# Changing an antibody Fv against an archaeal winged helix-turn-helix regulator

The target is a winged helix-turn-helix transcriptional regulator from an unclassified member of the Euryarchaeota.

Target: MRILERHILLLKTVRKEEPIGIIRLSELLKLPEHKVRYSLRILQQDGIIDPTPEGAVTTPKVREFLAELTESLEHFSTAVSTLRETLK

Starting antibody Fv, each chain numbered sequentially from its first residue: VH: DVQLVESGGGLVQPGGSRKLSCAASGFTLSSASMHWVRQAPEKGLEWVAYISLKSKRIYYADTVKGRFTISRDNPKNTLFLQMTSLRSEDTAMYYCARQVLDYELFVLFIDVWGAGTTVTVSS VL: DIQLTQSPASLAVSLGQRVTISCRASESVSLLLRNRLQWYQQKPGQPPKLLIYAASYLHSGVPARFSGSGSGTDFSLNIHPVEEDDIAMYFCQQERRYPVTFGGGTKLEIK

The two are predicted to dock like this:
Amino acid sequence: MRILERHILLLKTVRKEEPIGIIRLSELLKLPEHKVRYSLRILQQDGIIDPTPEGAVTTPKVREFLAELTESLEHFSTAVSTLRETLK
Amino acid sequence: DVQLVESGGGLVQPGGSRKLSCAASGFTLSSASMHWVRQAPEKGLEWVAYISLKSKRIYYADTVKGRFTISRDNPKNTLFLQMTSLRSEDTAMYYCARQVLDYELFVLFIDVWGAGTTVTVSS
Amino acid sequence: DIQLTQSPASLAVSLGQRVTISCRASESVSLLLRNRLQWYQQKPGQPPKLLIYAASYLHSGVPARFSGSGSGTDFSLNIHPVEEDDIAMYFCQQERRYPVTFGGGTKLEIK
């Protein structure tokens, strides 16, 4: 969960501020550079973010990625609600 | 036990319409995303349509877009596929299928399929 | 669209032997370090049955003689030892991107 939250926060920030580099991302997010670098590497491997000479930018794949995340989070939220009802 | 049972298939003429139903039991339909997948005789599997838990996201295969409509009635635990402008290439066994999340891996996958219902489009 | 290519299209082996079925994707099916690839078994007159999800995770109730491996674009389903009950069609399936797509299938027969 924490790593997923960091990926989402970083992706949203890149989408807003693109092109943007690791140092500025670290400053804006108040995160260590190594955590920023790790999340960028993962998102780059998945083709969601591309490097450029001016910094990281999002790709068109970002929309399908956010849609899949939203669906997964909806399943998770529904499961949590169901589980909470079993405690009553 | 989790079970999906399709109904509403049969013989239909080209240009005709047919509405398929998928009755879910052993789980609450609102807890799962749902798919329709079809298989022509002696052929492979072709994905047809997807609908999210609350019907807010719906996707169709290009081969059926504009002709087929997926819907769900969560209180009745039932999934539907409305088919119109049917063609001979729509002849297939139609399956409904449940998609669930593995919470540890955070991966979605289809885990349960119905027995299927046959639609035959013929003159 | 992500195309899935299975090989071989059919094979026949002796009981107790090892079978390896290949699935190659036209582009990576990985997302957040997880492969969005499943394996299904389909016997004549029956719907598909889930064997493996996320490339290598055995679905509940599936015998341990089934296993999956691979990542990115190249995946394998392994069956060892092969039993009579394994006579079926086998399909890989990806859910990384819509449209969802399936491999063309592999028919397994026993000699």

The structures and binding effects here all come from computation; none was measured.

## VH A32L + VH S33T + VH Q99S

The VH A32L + S33T + Q99S mutant is predicted to bind the target worse than the starting design. VH Ser33 hydrogen-bonds to target Glu71 and His75. Thr33 packs on both residues and keeps its backbone hydrogen bond to His75, but the other hydrogen bonds go. Ser99 loses the backbone hydrogen bond that Gln99 makes to His75, while Leu32 gains packing on that histidine. The likely reason is that added greasy contact doesn't repay the lost polar ones. The starting design stays the working design.

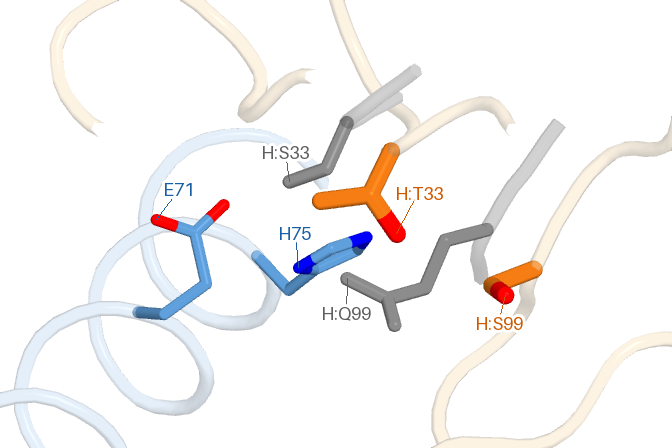
Close-up of VH S33T and Q99S near target Glu71 and His75, with the old side chains gray, the new ones orange and the target's residues blue. Only one of the repeated predictions is pictured each time, with dashes for its possible hydrogen bonds; the text follows the consensus of the predictions, so the two can differ.

## VH S31T + VH Q99L + VH F109G

If VH S31T + Q99L + F109G is engineered into this binder, the target is predicted to find it a much looser partner. In the working design, VH Ser31 only grazes target His75 and Thr78, Gln99 makes a backbone hydrogen bond to His75, and Phe109 has no lasting target contact. The mutant's modelled complex is too uncertain to read new contacts from, so they can't explain the drop. Swapping Phe109 for tiny, flexible glycine may unsettle the loop, but that is only an inference. None of the three is carried forward.

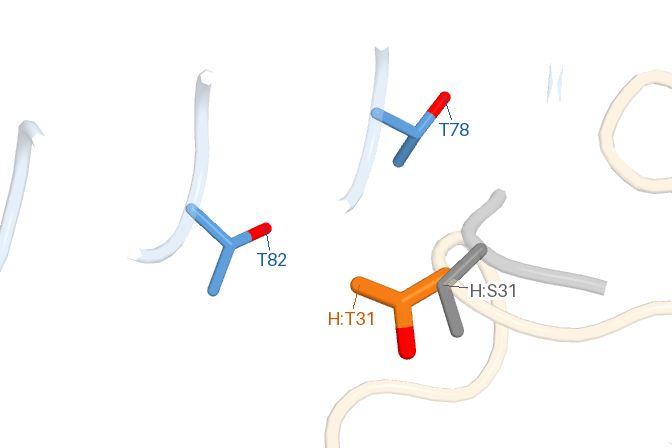
Close-up of VH S31T with target Thr78 and Thr82.

## VH L101T + VH F106S + VL L31W

VH L101T + F106S with VL L31W is predicted to render the binder far less potent at binding the target. VH Leu101 packs on target Ser72, His75 and Phe76, and VH Phe106 on Leu4, Ser72 and Leu73. VL Leu31 packs on Asp46 and Phe65. No reliable arrangement emerges for the mutant. A plausible reason is that two large hydrophobic side chains in VH become small and polar, though Trp31 could also contribute. The working design is unchanged.

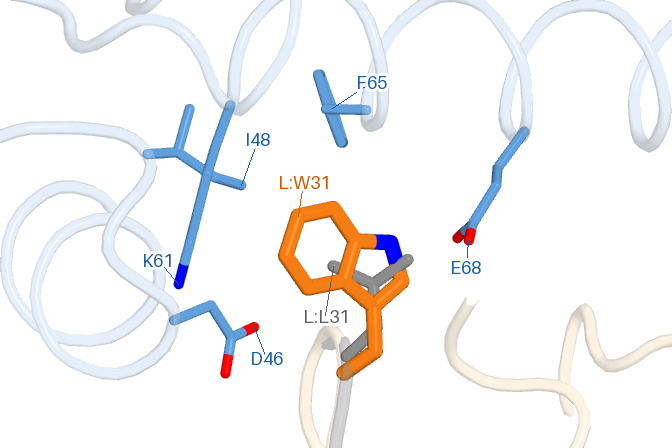
Close-up of VL L31W with target Asp46, Ile48, Lys61, Phe65 and Glu68.

## VH S33G + VH L108I + VL L31I

VH S33G + L108I with VL L31I is predicted to make binding much weaker. Gly33 has no side chain with which to replace serine's hydrogen bonds to target Glu71 and His75. The other two changes are subtler: VH Leu108 packs on Glu71 and His75, VL Leu31 on Asp46 and Phe65, and isoleucine is a similar size and just as greasy in both places. The lost serine side chain may therefore matter most, but the mutant's placement is too unsure to confirm it. The working design stays.

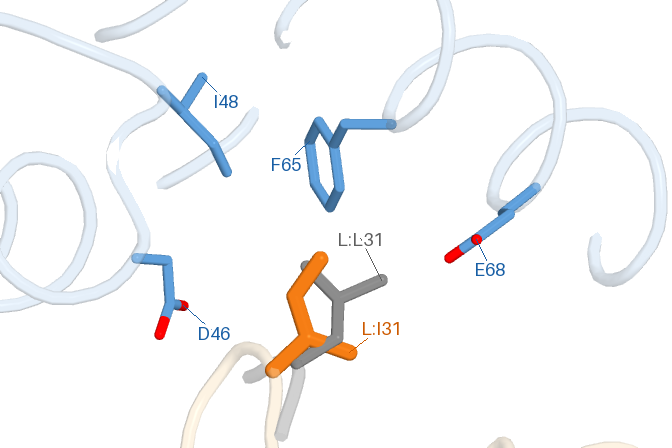
Close-up of VL L31I with target Asp46, Ile48, Phe65 and Glu68.

## VH L108F + VL L33R + VL E95S

The VH L108F, VL L33R + E95S mutant is predicted to bind the target better. VH Phe108 keeps leucine's packing on target Glu71 and His75 and adds Ser72, which fits a larger, aromatic side chain. VL Arg33 still packs on Ile42, and VL residue 95 has no steady contact before or after. Elsewhere, VH Leu53 gains a backbone hydrogen bond to Glu71, while some packing by VH Tyr50, Leu53 and Leu101 is lost. Phe108 is the likeliest contributor, but nothing isolates it. All three changes enter the working design.

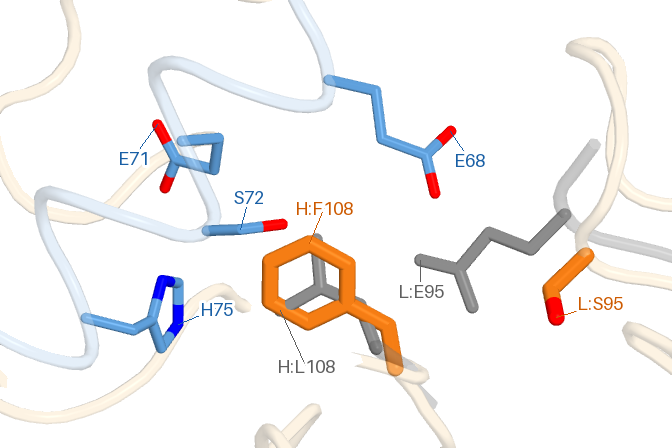
Close-up of VH L108F and VL E95S with target Glu68, Glu71, Ser72 and His75.

## VH Y103P + VL R33G + VL S95Q

If VH Y103P and VL R33G + S95Q are engineered into this binder, the target is expected to find it a much looser partner. VH Tyr103 packs on target Phe76 and Ala79; Pro103 keeps only Phe76. VL Arg33 packs on Ile42, which Gly33 merely brushes. VL Gln95 adds no more than a glancing touch on Glu68. Losing side-chain bulk at two contact positions probably hurts, though the set doesn't say which loss costs more. The working design is kept.

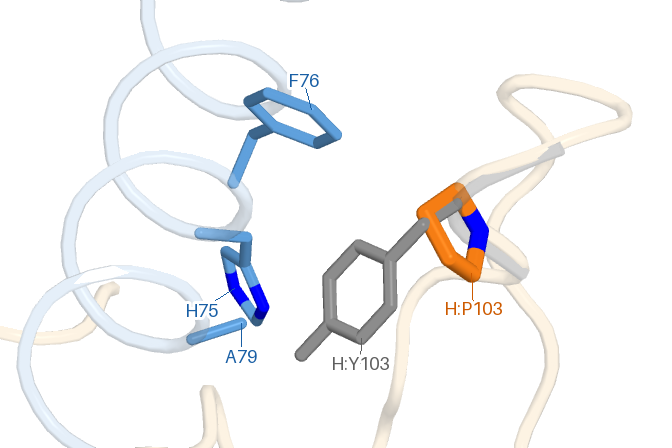
Close-up of VH Y103P with target His75, Phe76 and Ala79.

## VH R57G + VL R33K + VL S95L

VH R57G with VL R33K + S95L is predicted to render the binder neither more nor less potent at binding the target. VH Arg57 forms salt bridges with target Glu71 and Glu74, and Gly57 has no steady contact at all. VL Lys33 packs on Ile42 as arginine does, and VL Leu95 stays clear of the target. The salt bridges may be worth little overall, unless a partner change is masking their loss. With no predicted gain, the working design keeps Arg57, Arg33 and Ser95.

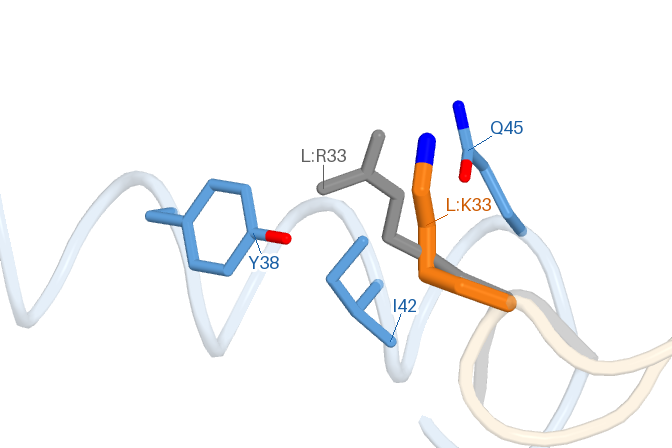
Close-up of VL R33K with target Tyr38, Ile42 and Gln45.

## VH A32N + VH F108L + VL R33G

VH A32N + F108L with VL R33G is predicted to make binding much weaker. VH Leu108 still packs on target Glu71, Ser72 and His75, and VH residue 32 grazes His75 either way. VL Gly33 loses the packing on Ile42. VH Gln99 even gains a hydrogen bond to Glu71, while VH Leu53 loses its backbone one to the same residue. The missing side chain at VL 33 is a reasonable suspect, but the contacts don't fully account for so large a drop. Nothing is carried forward.

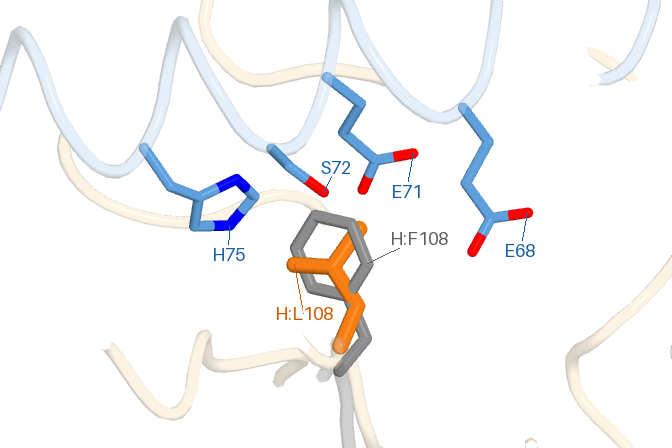
Close-up of VH F108L with target Glu68, Glu71, Ser72 and His75.

## VL L31A + VL R33P + VL R97S

The VL L31A + R33P + R97S mutant is predicted to bind the target far worse. Ala31 hardly reaches target Asp46 and no longer packs on Phe65. Pro33 has no steady contact where Arg33 packs on Ile42. Ser97 keeps a hydrogen bond to Glu64 but, being uncharged, can't keep arginine's salt bridge. It also removes a positive charge sitting close to Lys61, which evidently doesn't rescue the mutant. Three weakened contacts in one chain probably add up. The working design is unchanged.

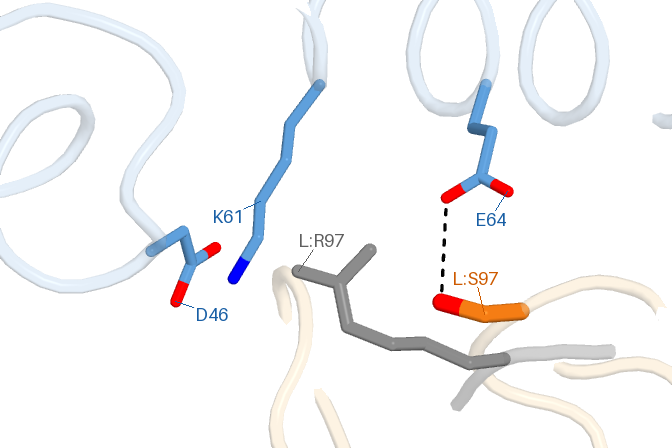
Close-up of VL R97S with target Asp46, Lys61 and Glu64.

## VH R57Q + VH Q99N + VL R33L

If VH R57Q + Q99N and VL R33L are engineered into this binder, the target is predicted to find it a tighter partner. VH Arg57 gives up its salt bridges with target Glu71 and Glu74, and Gln57 instead packs on Ala67 and hydrogen-bonds to its backbone. VH Asn99 grazes His75 just as Gln99 does. VL Leu33 packs on Ile42, a natural match of two greasy side chains. The contacts alone don't show which change brings the gain. All three join the working design, which returns VL 33 to its starting leucine.

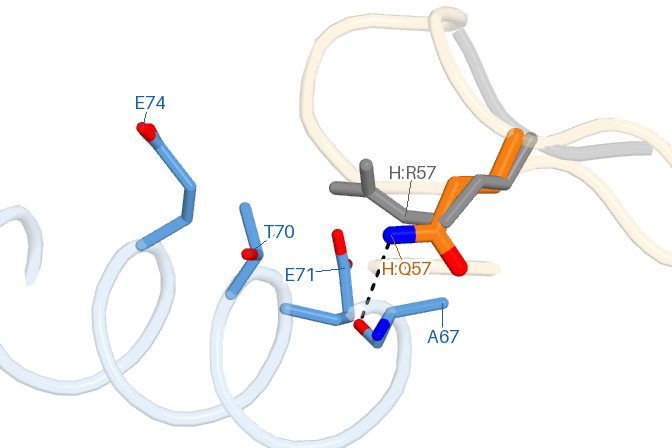
Close-up of VH R57Q with target Ala67, Thr70, Glu71 and Glu74.

## VH Y103W + VL L32F + VL R97H

VH Y103W with VL L32F + R97H is predicted to render the binder far less potent at binding the target. VH Trp103 packs on target Phe76 and Ala79, as tyrosine does. VL Phe32 keeps its backbone hydrogen bond to Asp46 and spreads its packing from Phe65 to Leu4, His7, Ile42 and Leu43. VL His97 swaps arginine's salt bridge with Glu64 for a hydrogen bond and packing. That lost charge pairing may hurt, but the richer contacts elsewhere leave the size of the drop unexplained. The working design stays.

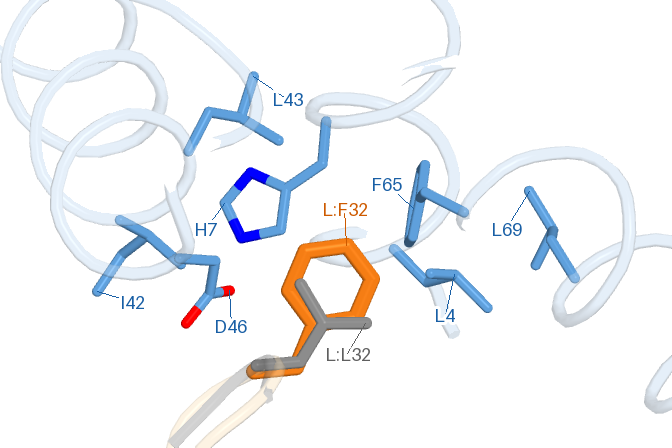
Close-up of VL L32F with target Leu4, His7, Ile42, Leu43, Asp46, Phe65 and Leu69.

## VH L53S + VH Y103H + VL L33F

VH L53S + Y103H with VL L33F is predicted to make binding much weaker. VH Leu53 packs on target His75; Ser53 gives that up for an extra hydrogen bond to Glu71, keeping the backbone one. VH His103 holds Phe76 but loses Ala79. VL Phe33 still packs on Ile42. Smaller, more polar side chains at VH 53 and 103 probably cost hydrophobic contact, though the two can't be separated. The working design is kept.

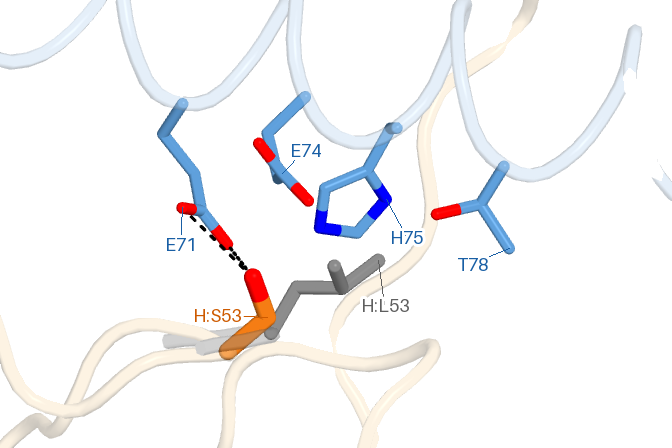
Close-up of VH L53S with target Glu71, Glu74, His75 and Thr78.

## VH Q57R + VL L32M + VL L33G

The VH Q57R, VL L32M + L33G mutant is predicted to bind the target far worse. VH Arg57 recovers salt bridges with target Glu71 and Glu74 but loses Gln57's contacts with Ala67. VL Met32 keeps packing on Phe65, adds His7 and retains the backbone hydrogen bond to Asp46. VL Gly33 barely meets Ile42. The loss of leucine's greasy side chain there is the plainest deficit, though not a proven cause. The working design is unchanged.

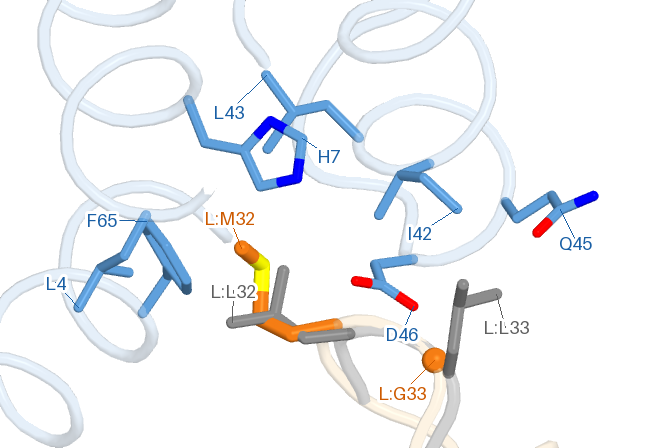
Close-up of VL L32M and L33G with target Leu4, His7, Ile42, Leu43, Gln45, Asp46 and Phe65.

## VH Y59L + VH F106V + VL R96H

If VH Y59L + F106V and VL R96H are engineered into this binder, the target is predicted to find it a much looser partner. In the working design, VH Phe106 packs on target Leu4 and Ser72, while VH Tyr59 and VL Arg96 only skim Ala67 and Asp46. Val106 is greasy but much smaller than phenylalanine, which may leave that contact underfilled. The mutant's modelled position is too doubtful to check this. Nothing is carried forward.

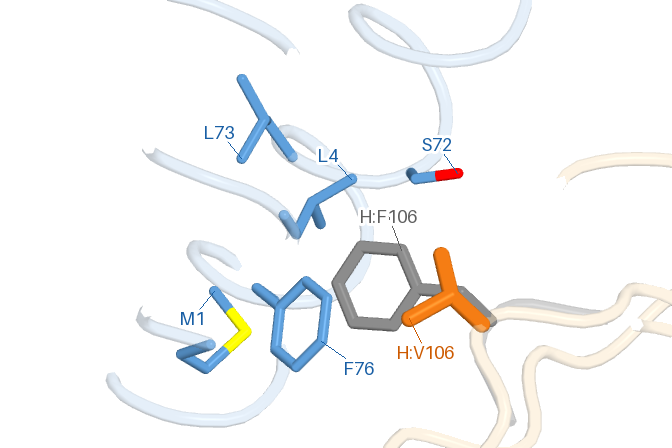
Close-up of VH F106V with target Met1, Leu4, Ser72, Leu73 and Phe76.

## VH L53G + VL L31R + VL R97H

VH L53G with VL L31R + R97H is predicted to render the binder far less potent at binding the target. VH Gly53 loses both the packing on target His75 and the backbone hydrogen bond to Glu71. VL Arg31 keeps Phe65 and gains a salt bridge with Glu68, but drops Asp46. VL His97 again replaces the Glu64 salt bridge with a hydrogen bond and packing. The new charge pair evidently doesn't offset the losses, perhaps chiefly the bare glycine. The working design stays.

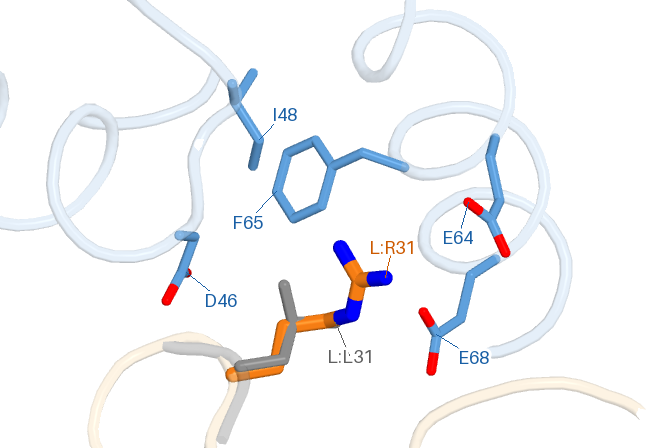
Close-up of VL L31R with target Asp46, Ile48, Glu64, Phe65 and Glu68.

## VH Q57R + VH N99L + VH F108L

VH Q57R + N99L + F108L is predicted to make binding weaker. Arg57 regains a salt bridge with target Glu74 and packs on Thr70 and Glu71, but gives up Ala67. Leu99 only grazes His75, as asparagine does. Leu108 keeps Glu71 and His75 and loses Phe108's packing on Glu68 and Ser72, consistent with its smaller side chain. The individual costs can't be separated. The working design stands.

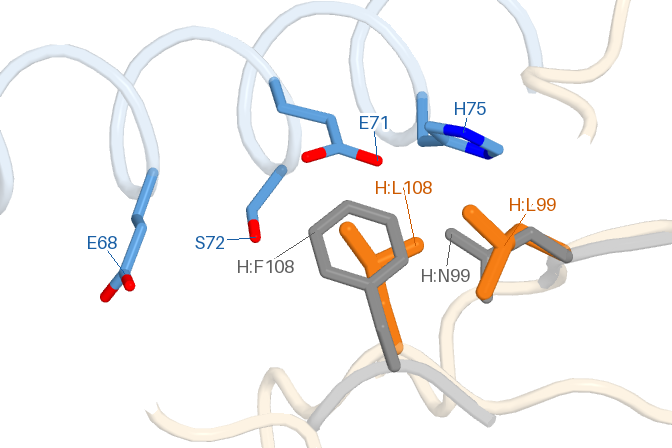
Close-up of VH F108L and N99L with target Glu68, Glu71, Ser72 and His75.

## The resulting design

The best design overall is the one made by VH R57Q + Q99N and VL R33L on top of the earlier VH L108F and VL E95S. It is predicted to bind far better than the start, through an interface modelled with moderate confidence.

Final design: VH: DVQLVESGGGLVQPGGSRKLSCAASGFTLSSASMHWVRQAPEKGLEWVAYISLKSKQIYYADTVKGRFTISRDNPKNTLFLQMTSLRSEDTAMYYCARNVLDYELFVFFIDVWGAGTTVTVSS VL: DIQLTQSPASLAVSLGQRVTISCRASESVSLLLRNRLQWYQQKPGQPPKLLIYAASYLHSGVPARFSGSGSGTDFSLNIHPVEEDDIAMYFCQQSRRYPVTFGGGTKLEIK

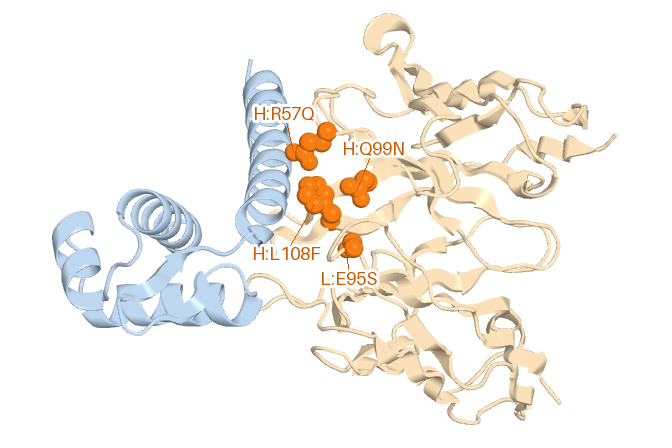
The whole final complex, with the target pale blue, the binder pale orange and the side chains that differ from the start shown as orange spheres.

## What this target wants from a binder

The predictions favor a greasy VH surface against the target's helical stretch from Ser72 to Ala79. Leucine at VH 53 and 101, tyrosine at 103 and phenylalanine at 106 fill it, and every replacement tried there sits in a mutant predicted to bind much worse. At VH 108, phenylalanine looks best: it arrives with a predicted gain, and both mutants that return to leucine are predicted to lose ground. Every one of these changes came with others, so the evidence is suggestive.

In VL, leucine at 31 and 32 serves Asp46 and Phe65, and all replacements fall in mutants predicted to be much poorer binders. VL 33 needs a side chain that can pack on Ile42. Leucine, arginine and lysine all appear in designs that hold up in the predictions, whereas glycine, proline and phenylalanine appear only in poor ones, even though phenylalanine keeps the Ile42 contact. VL Arg97 is worth keeping for its salt bridge with Glu64, since serine and histidine both accompany large predicted losses.

Polar contacts need choosing with care. VH Ser33 is best left alone, as threonine and glycine both come with a predicted loss of affinity. At VH 57, the predictions favor glutamine reaching Ala67 over arginine pairing with the glutamates, so more charge isn't automatically better. Avoid glycine at contact positions, with VH 57 a possible exception, and don't judge a mutant by its number of contacts alone.